The target is the sulfur reduction protein DsrE, from unclassified Actinomycetota.

Target sequence: MPKAIGFVVTHAQDDPEMATLPLMLAIGGMTMDVEPAIVLQGEGVRLAVKGFAETVNAEGLSPLEGLLSAILGAGHKIMVCSPCMETRGIVESDLREGFFIGGAAKVVETMLRCDSFVRY

Starting minibinder sequence: SAEEEVRRFVREMRREIDELDRRIDRLAAETEDPEEKAALRNAKRAVDGLYDSLASYRQTPYRIKDPRRLRRAMAQQQIMIRAQVKLLRRALQ

Here is the predicted structure of the unmutated complex.
Amino acid sequence: MPKAIGFVVTHAQDDPEMATLPLMLAIGGMTMDVEPAIVLQGEGVRLAVKGFAETVNAEGLSPLEGLLSAILGAGHKIMVCSPCMETRGIVESDLREGFFIGGAAKVVETMLRCDSFVRY
Amino acid sequence: SAEEEVRRFVREMRREIDELDRRIDRLAAETEDPEEKAALRNAKRAVDGLYDSLASYRQTPYRIKDPRRLRRAMAQQQIMIRAQVKLLRRALQ
């Protein structure tokens, strides 16, 4: 019986701690064979931009880029909110490998398939 | 001491990360499958991220002066680095 936990990440450099915590929980869940379903919205979409995640650092926590790389390295892809990209002038060619673009319908589908869903 | 614990942990994890880095290079040389090559590129980025996490961890005693905050930060980072290594190792099996 597969278990999945969804995380909406809405912060980046504006709140490094709130950007980092969901990735830490995703990794914790992965070690327990729980699938992370990560959705970037709001400022969080900037984490998908090439070179950006390296600039997000919360004192006392692991570097966000390292956590993100671990999740992607395990083969999990991360959804990026299309309207949130548009608002910020972010286009598909700006995105690093491992992210895919989704809209409201895809986010709702993700919410419905997860056993838990948490917004950060 | 916190510094002695940091030095021991860094040495231990560097050894493990170096082994994984070498394994990725070996696997990349052996495969021509585009999907596997892409996965190995992501694994290589994870190795780079692990080295960065370890470097940041090494600096923690110089950035956090409060003993309680320092010990919590060290514990959290150790748990995450070990988890990252474990996940990368699984991905290469």

Every structure and effect on binding described here comes from computation, not experiment.

Would Met80Gln/Gln84Phe be considered an affinity-maturing change to the starting binder? In its third helix, Met80 packs against target Met24, Ile27 and Leu67, while Gln84 hydrogen-bonds to the backbone of target Gly66 and rests on Ala70.

Result: No, predicted affinity erodes sharply, and the starting binder remains the parent sequence, the best design so far. The complex cannot be placed with confidence. A polar group on a hydrophobic patch, a bulky ring beside it, or both may be responsible.

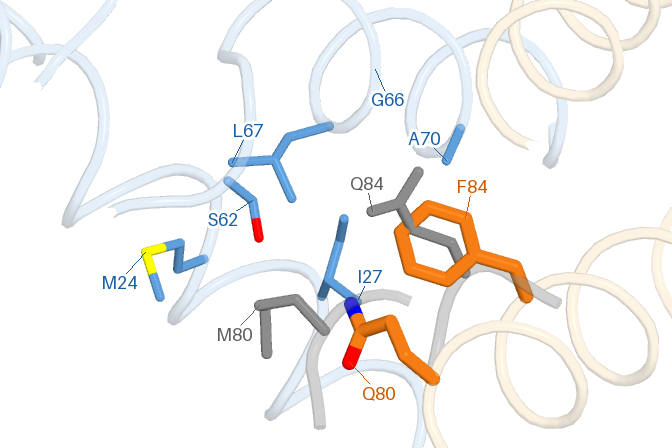
Met80Gln/Gln84Phe near target Met24, Ile27, Gly66, Leu67 and Ala70, with old side chains gray, new ones orange and target residues blue. Throughout, dashed lines are the polar contacts of just the one model drawn; the text goes by what most predictions agree on, which may be fewer bonds.

Does the Gln77Leu variant gain or lose affinity? Binder Gln77, in the third helix, hydrogen-bonds to the backbone of target Gly60 and lies against Leu61.

Result: It loses a great deal of predicted affinity. Leu77 finds no lasting contact, and links to target Glu59, Gly60 and Pro63 disappear despite new ones around Leu72, Arg96 and Glu97. Leucine's side chain cannot hydrogen-bond, which probably frees the binder from this target loop.

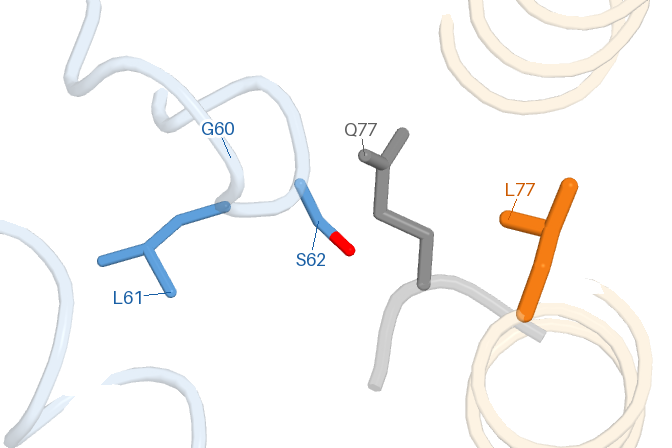
Gln77Leu beside target Gly60, Leu61 and Ser62.

Quick check on Arg45Glu/Gln84Lys: gain, loss, or wash? Arg45, in the binder's second helix, sits near the like-charged target Arg96, and Gln84 bonds to the backbone of target Gly66.

Result: A large predicted loss, with no reliable binding geometry. Glutamate should relieve the repulsion, so a lysine charge near the target's hydrophobic patch is the likelier culprit, though neither change is tested alone.

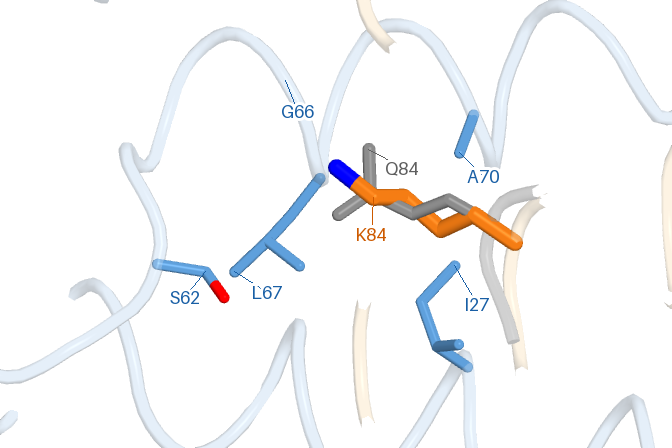
Gln84Lys near target Ile27, Gly66, Leu67 and Ala70.

Does Ala46Lys/Arg63Thr undermine what the parent sequence does well? In the binder's second helix, Ala46 packs against target Ser69 and Arg63 grazes target Glu59.

Result: Yes, it badly undermines predicted binding. Lys46 lies against target Gly73 instead, and Thr63 still only grazes Glu59. Lysine may be too long for a spot that suits alanine, but the loss of binder Arg63 could also matter.

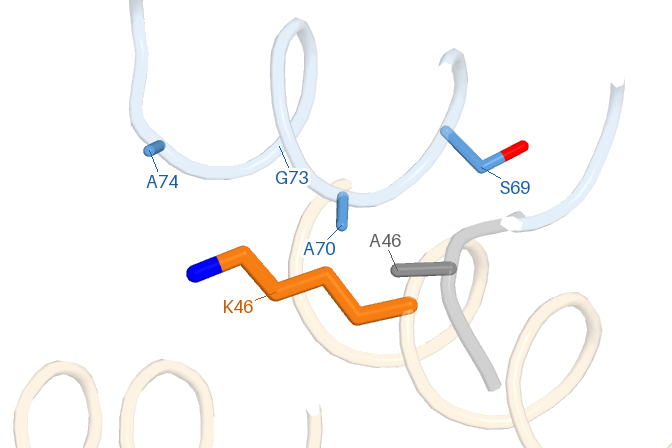
Ala46Lys near target Ser69, Ala70 and Gly73.

What does Tyr62Ala do to the binder's affinity? Tyr62, in the second helix, has no consistent contact with the target.

Result: Nothing meaningful; predicted affinity holds steady and the parent sequence stays. Ala62 makes no contact either, so the ring appears dispensable for binding.

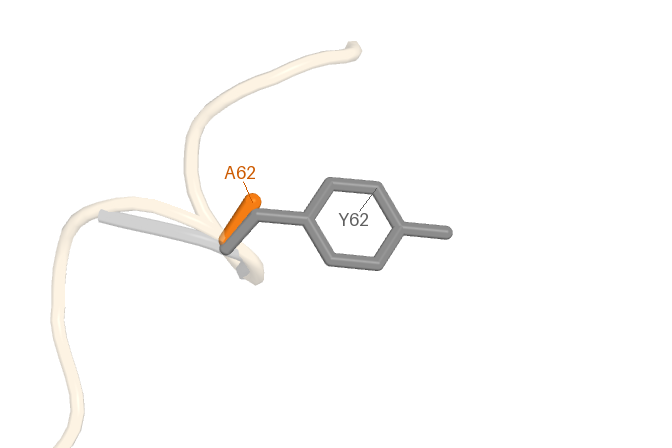
Tyr62Ala, with no target residue close enough to draw.

Say what Ser56Leu/Arg63His does to the interaction. In the binder's second helix, Ser56 rests on target Pro63 and Arg63 brushes target Glu59.

Result: It greatly loosens the modelled interaction. Leu56 still meets target Pro63, but His63 has no stable partner and binder Gln77 leaves target Leu61. Leucine may crowd the loop, although both variants that replace binder Arg63 fare poorly, so its charge may count too.

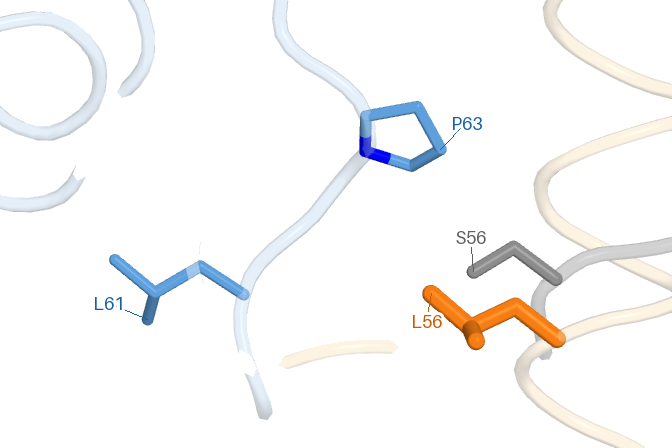
Ser56Leu beside target Leu61 and Pro63.

Would Arg45Gly/Ser53Thr count as affinity-maturing? Binder Arg45 is close to target Arg96, and Ser53, further along the second helix, lightly touches target Pro63 and Gly66.

Result: Yes, predicted affinity matures, and this becomes the parent sequence. Gly45 just brushes target Ser69, while Thr53 packs against target Pro63, a contact that binder Ser56 gives up. Relief of charge repulsion and threonine's extra methyl group are both plausible contributors.

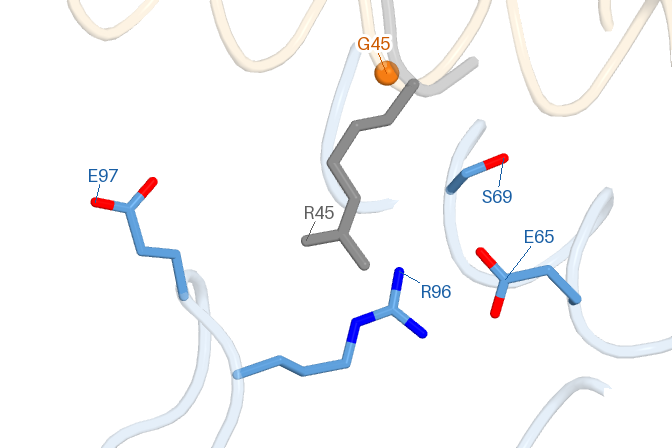
Arg45Gly near target Ser69, Arg96 and Glu97.

Does the Asn42Leu variant gain or lose affinity? Asn42, in the binder's second helix, makes only glancing contact with target Leu72, Gly73 and Glu97.

Result: It gains predicted affinity and is carried forward. Leu42 packs against target Leu72 and Glu97, and binder Ala91 reaches target Ala74. Covering the target's leucine with a nonpolar side chain seems to outweigh losing the salt bridge from binder Arg69 to target Glu59.

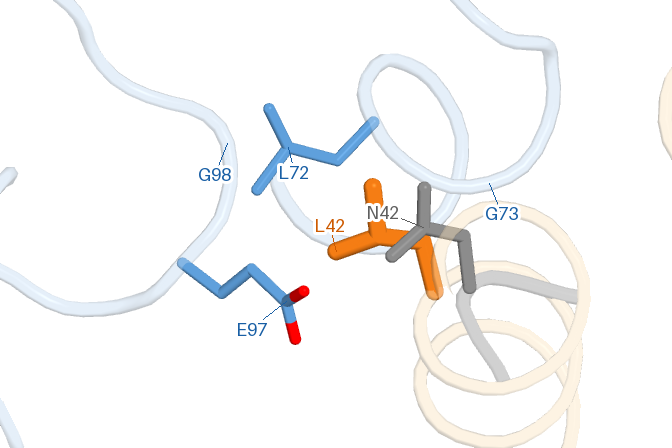
Asn42Leu near target Leu72, Gly73 and Glu97.

Gain, loss, or wash for Arg41His/Leu42Met/Gly45Ala/Leu87Gly? In the binder's second helix, Arg41 forms a salt bridge with target Glu97, Leu42 covers target Leu72 and Glu97, and Gly45 skims target Ser69. In the third, Leu87 packs against target Ile27, Met30 and Thr31.

Result: A large predicted loss. Met42 and Ala45 keep their predecessors' contacts, but His41 gives up the salt bridge and Gly87 leaves the hydrophobic patch. Binder Gln77 also loses its hydrogen bond. These losses probably add up, in unknown shares.

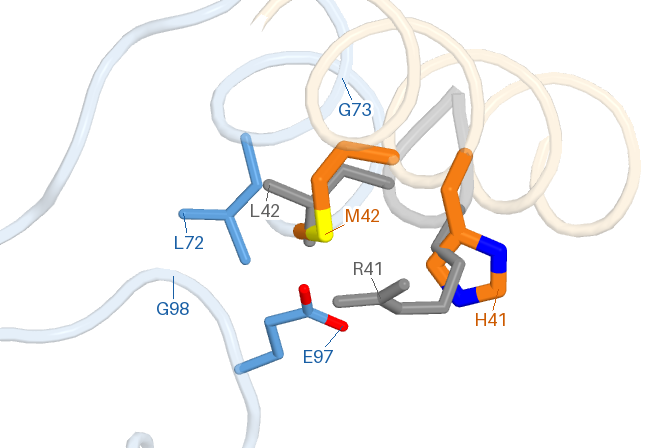
Arg41His/Leu42Met near target Leu72 and Glu97.

Does Thr53Asn/Gln77Arg undermine the parent sequence? Binder Thr53 rests on target Pro63, and Gln77 holds the target loop at Gly60 and Leu61.

Result: Yes, predicted binding weakens. Asn53 stays on target Pro63, but Arg77 shifts to target Ser62, and binder Gln84 loses its bond to target Gly66. Arginine can donate hydrogen bonds, yet may be too long to reproduce glutamine's.

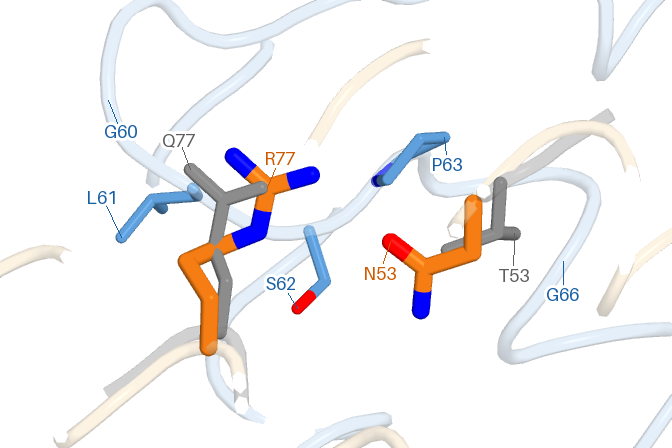
Thr53Asn/Gln77Arg near target Gly60, Leu61, Ser62 and Pro63.

What does Gln77Leu do to affinity in the current parent sequence? Binder Gln77 still bonds to the backbone of target Gly60 and touches Leu61.

Result: It lowers predicted affinity steeply, leaving no trustworthy arrangement of the complex. The gains in the second helix apparently cannot replace this polar anchor.

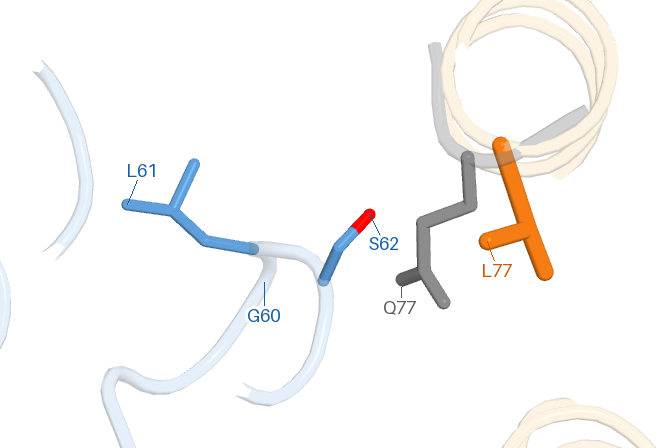
Gln77Leu in the updated binder, beside target Gly60, Leu61 and Ser62.

How does Gln84Met affect the interaction? Binder Gln84 bonds to the backbone of target Gly66 and packs against Ala70.

Result: The modelled interaction holds, and the parent sequence stays. Met84 spreads across target Ile27, Leu67 and Ala70, and earlier contacts of binder Ser56, Arg69 and Met80 return. Hydrophobic packing seems to repay the lost hydrogen bond about evenly.

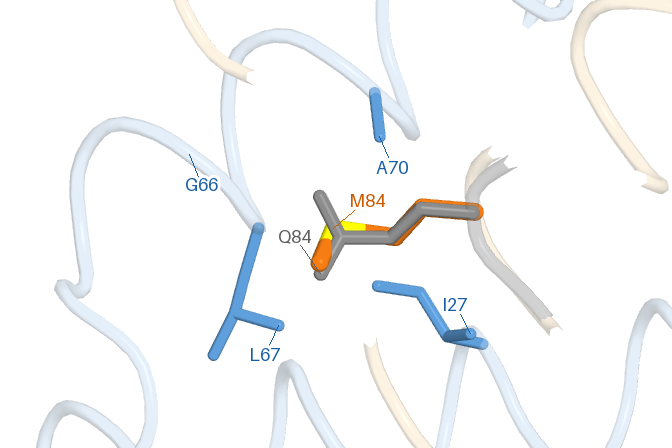
Gln84Met near target Ile27, Gly66, Leu67 and Ala70.

Would Leu42Met/Ala73Thr/Gln84Asn/Leu87Ile mature affinity? Binder Leu42 covers target Leu72 and Glu97. In the third helix, Ala73 grazes target Gly60, Gln84 bonds to target Gly66, and Leu87 lies on target Ile27, Met30 and Thr31.

Result: No, predicted affinity erodes. Met42 keeps its partners, Thr73 presses on target Gly60, and Ile87 meets target Ile27, Met30, Ala70 and Ala74. The shorter Asn84 touches only target Ala70, and binder Gln77 loses its hold on the loop. Losing both hydrogen bonds to the target backbone may explain the decline.

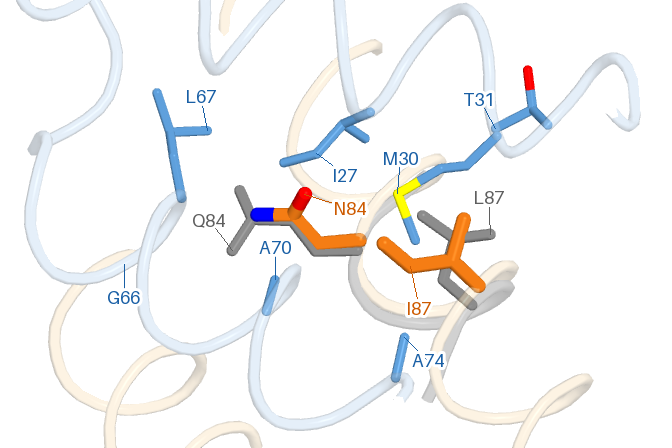
Gln84Asn/Leu87Ile near target Ile27, Met30, Gly66, Ala70 and Ala74.

Does the Asp52Leu/Ile79Phe variant gain or lose affinity? Neither Asp52, in the binder's second helix, nor Ile79, in its third, touches the target consistently.

Result: Neither; predicted affinity is about unchanged, and the parent sequence stays. Leu52 reaches target Pro63, while Phe79 finds no partner. The added packing may be too peripheral to register here.

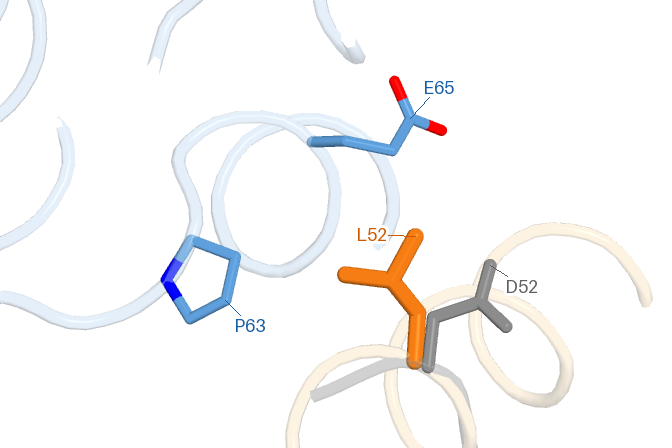
Asp52Leu near target Pro63 and Glu65.

Is Leu42Tyr/Gly49Glu/Ala83Ser/Leu88Ser a gain, a loss, or a wash? Binder Leu42 packs against target Leu72 and Glu97. The others touch the target only lightly: Gly49 (second helix) at Gly66 and Ser69, Ala83 (third helix) at Ile27 and Thr31, and Leu88 (third helix) at Gly73.

Result: A large predicted loss. Tyr42 hydrogen-bonds to target Glu97 but no longer covers Leu72, and binder Arg41 loses its salt bridge. Glu49 lands against the like-charged target Glu65, while the serines add no contacts. Repulsion and lost packing probably both contribute.

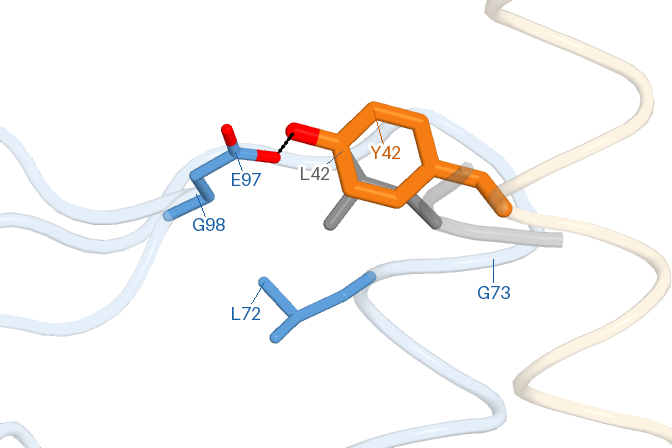
Leu42Tyr near target Leu72 and Glu97.

Does Ala43Gln/Asp52Leu/Thr53Ser/Gln84Met undermine the parent sequence? In the binder's second helix, Ala43 skims target Gly73, Asp52 has no regular partner, and Thr53 rests on target Pro63. Binder Gln84 contacts target Gly66 and Ala70.

Result: No, it builds on it, improving predicted binding and becoming the parent sequence. Gln43 packs against target Gly73, Leu52 against Pro63 and Glu65, and Met84 against Ile27, Leu67 and Ala70. Ser53 recedes, while binder Ser56, Ile64 and Arg69 regain the target loop. Neither Met84 nor Leu52 brought a gain earlier, so the benefit may come from the combination or from the other two changes.

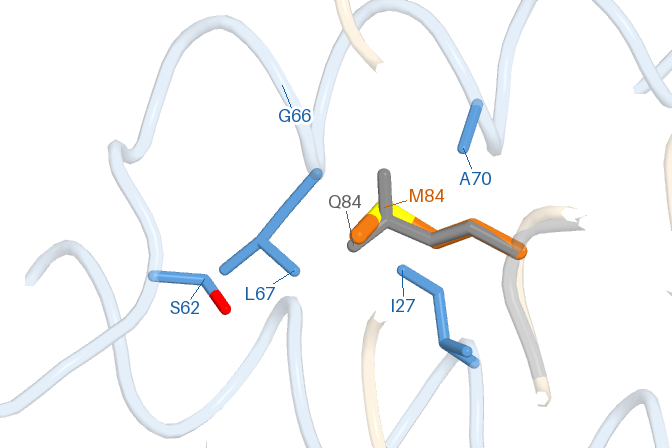
Gln84Met in this combination, near target Ile27, Leu67 and Ala70.

What does Met80Val/Met84Leu do to affinity? Binder Met80 covers target Met24, Ile27 and Leu67, and Met84 covers target Ile27, Leu67 and Ala70.

Result: Nothing meaningful; predicted affinity holds and the parent sequence stays. Leu84 keeps methionine's partners, whereas Val80 leaves the patch for target Ser62. The contacts do not explain why that costs so little.

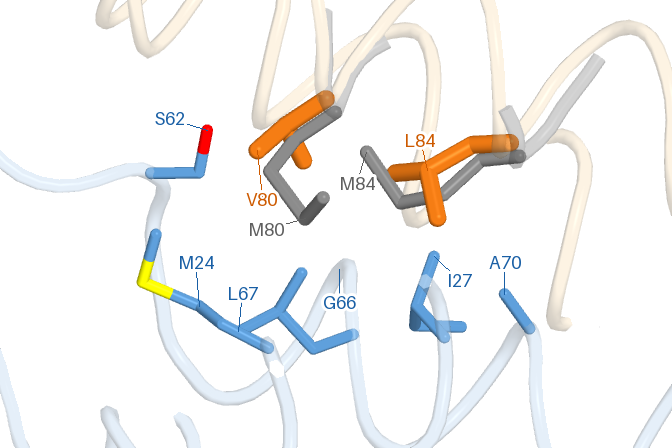
Met80Val/Met84Leu near target Met24, Ile27, Ser62, Leu67 and Ala70.

The best design overall carries Asn42Leu/Ala43Gln/Arg45Gly/Asp52Leu/Gln84Met, with position 53 back to serine. It is predicted to bind far better than the starting binder, through a confidently modelled interface.

Final sequence: SAEEEVRRFVREMRREIDELDRRIDRLAAETEDPEEKAALRLQKGAVDGLYLSLASYRQTPYRIKDPRRLRRAMAQQQIMIRAMVKLLRRALQ

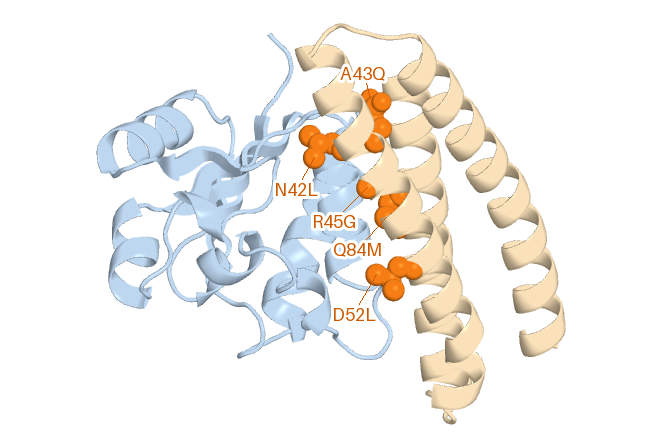
The final complex, with the target pale blue, the binder pale orange and side chains that differ from the start shown as orange spheres.

Against this target, the predictions favor a nonpolar third-helix face, with binder positions 80, 84 and 87 covering target Met24, Ile27, Met30, Leu67 and Ala70. Position 84 accepts glutamine, methionine or leucine, and valine at 80 is tolerated alongside Leu84. The best-supported single choices are Gln77, which hydrogen-bonds to the backbone of target Gly60, and Leu42, which covers target Leu72. Around them, binder Arg41, Arg69 and Arg90 pair with target Glu97, Glu59 and Asp33. The favored second helix has small residues at 45, 46, 49 and 56, glutamine at 43, and leucine at 52 against target Pro63.

The clearest thing to avoid is leucine at binder position 77. On weaker evidence, drawn from combined changes, the predictions also disfavor like charges near target Arg96 or Glu65, lysine or phenylalanine at binder position 84, glycine at 87, and replacing binder Arg41 or Arg63.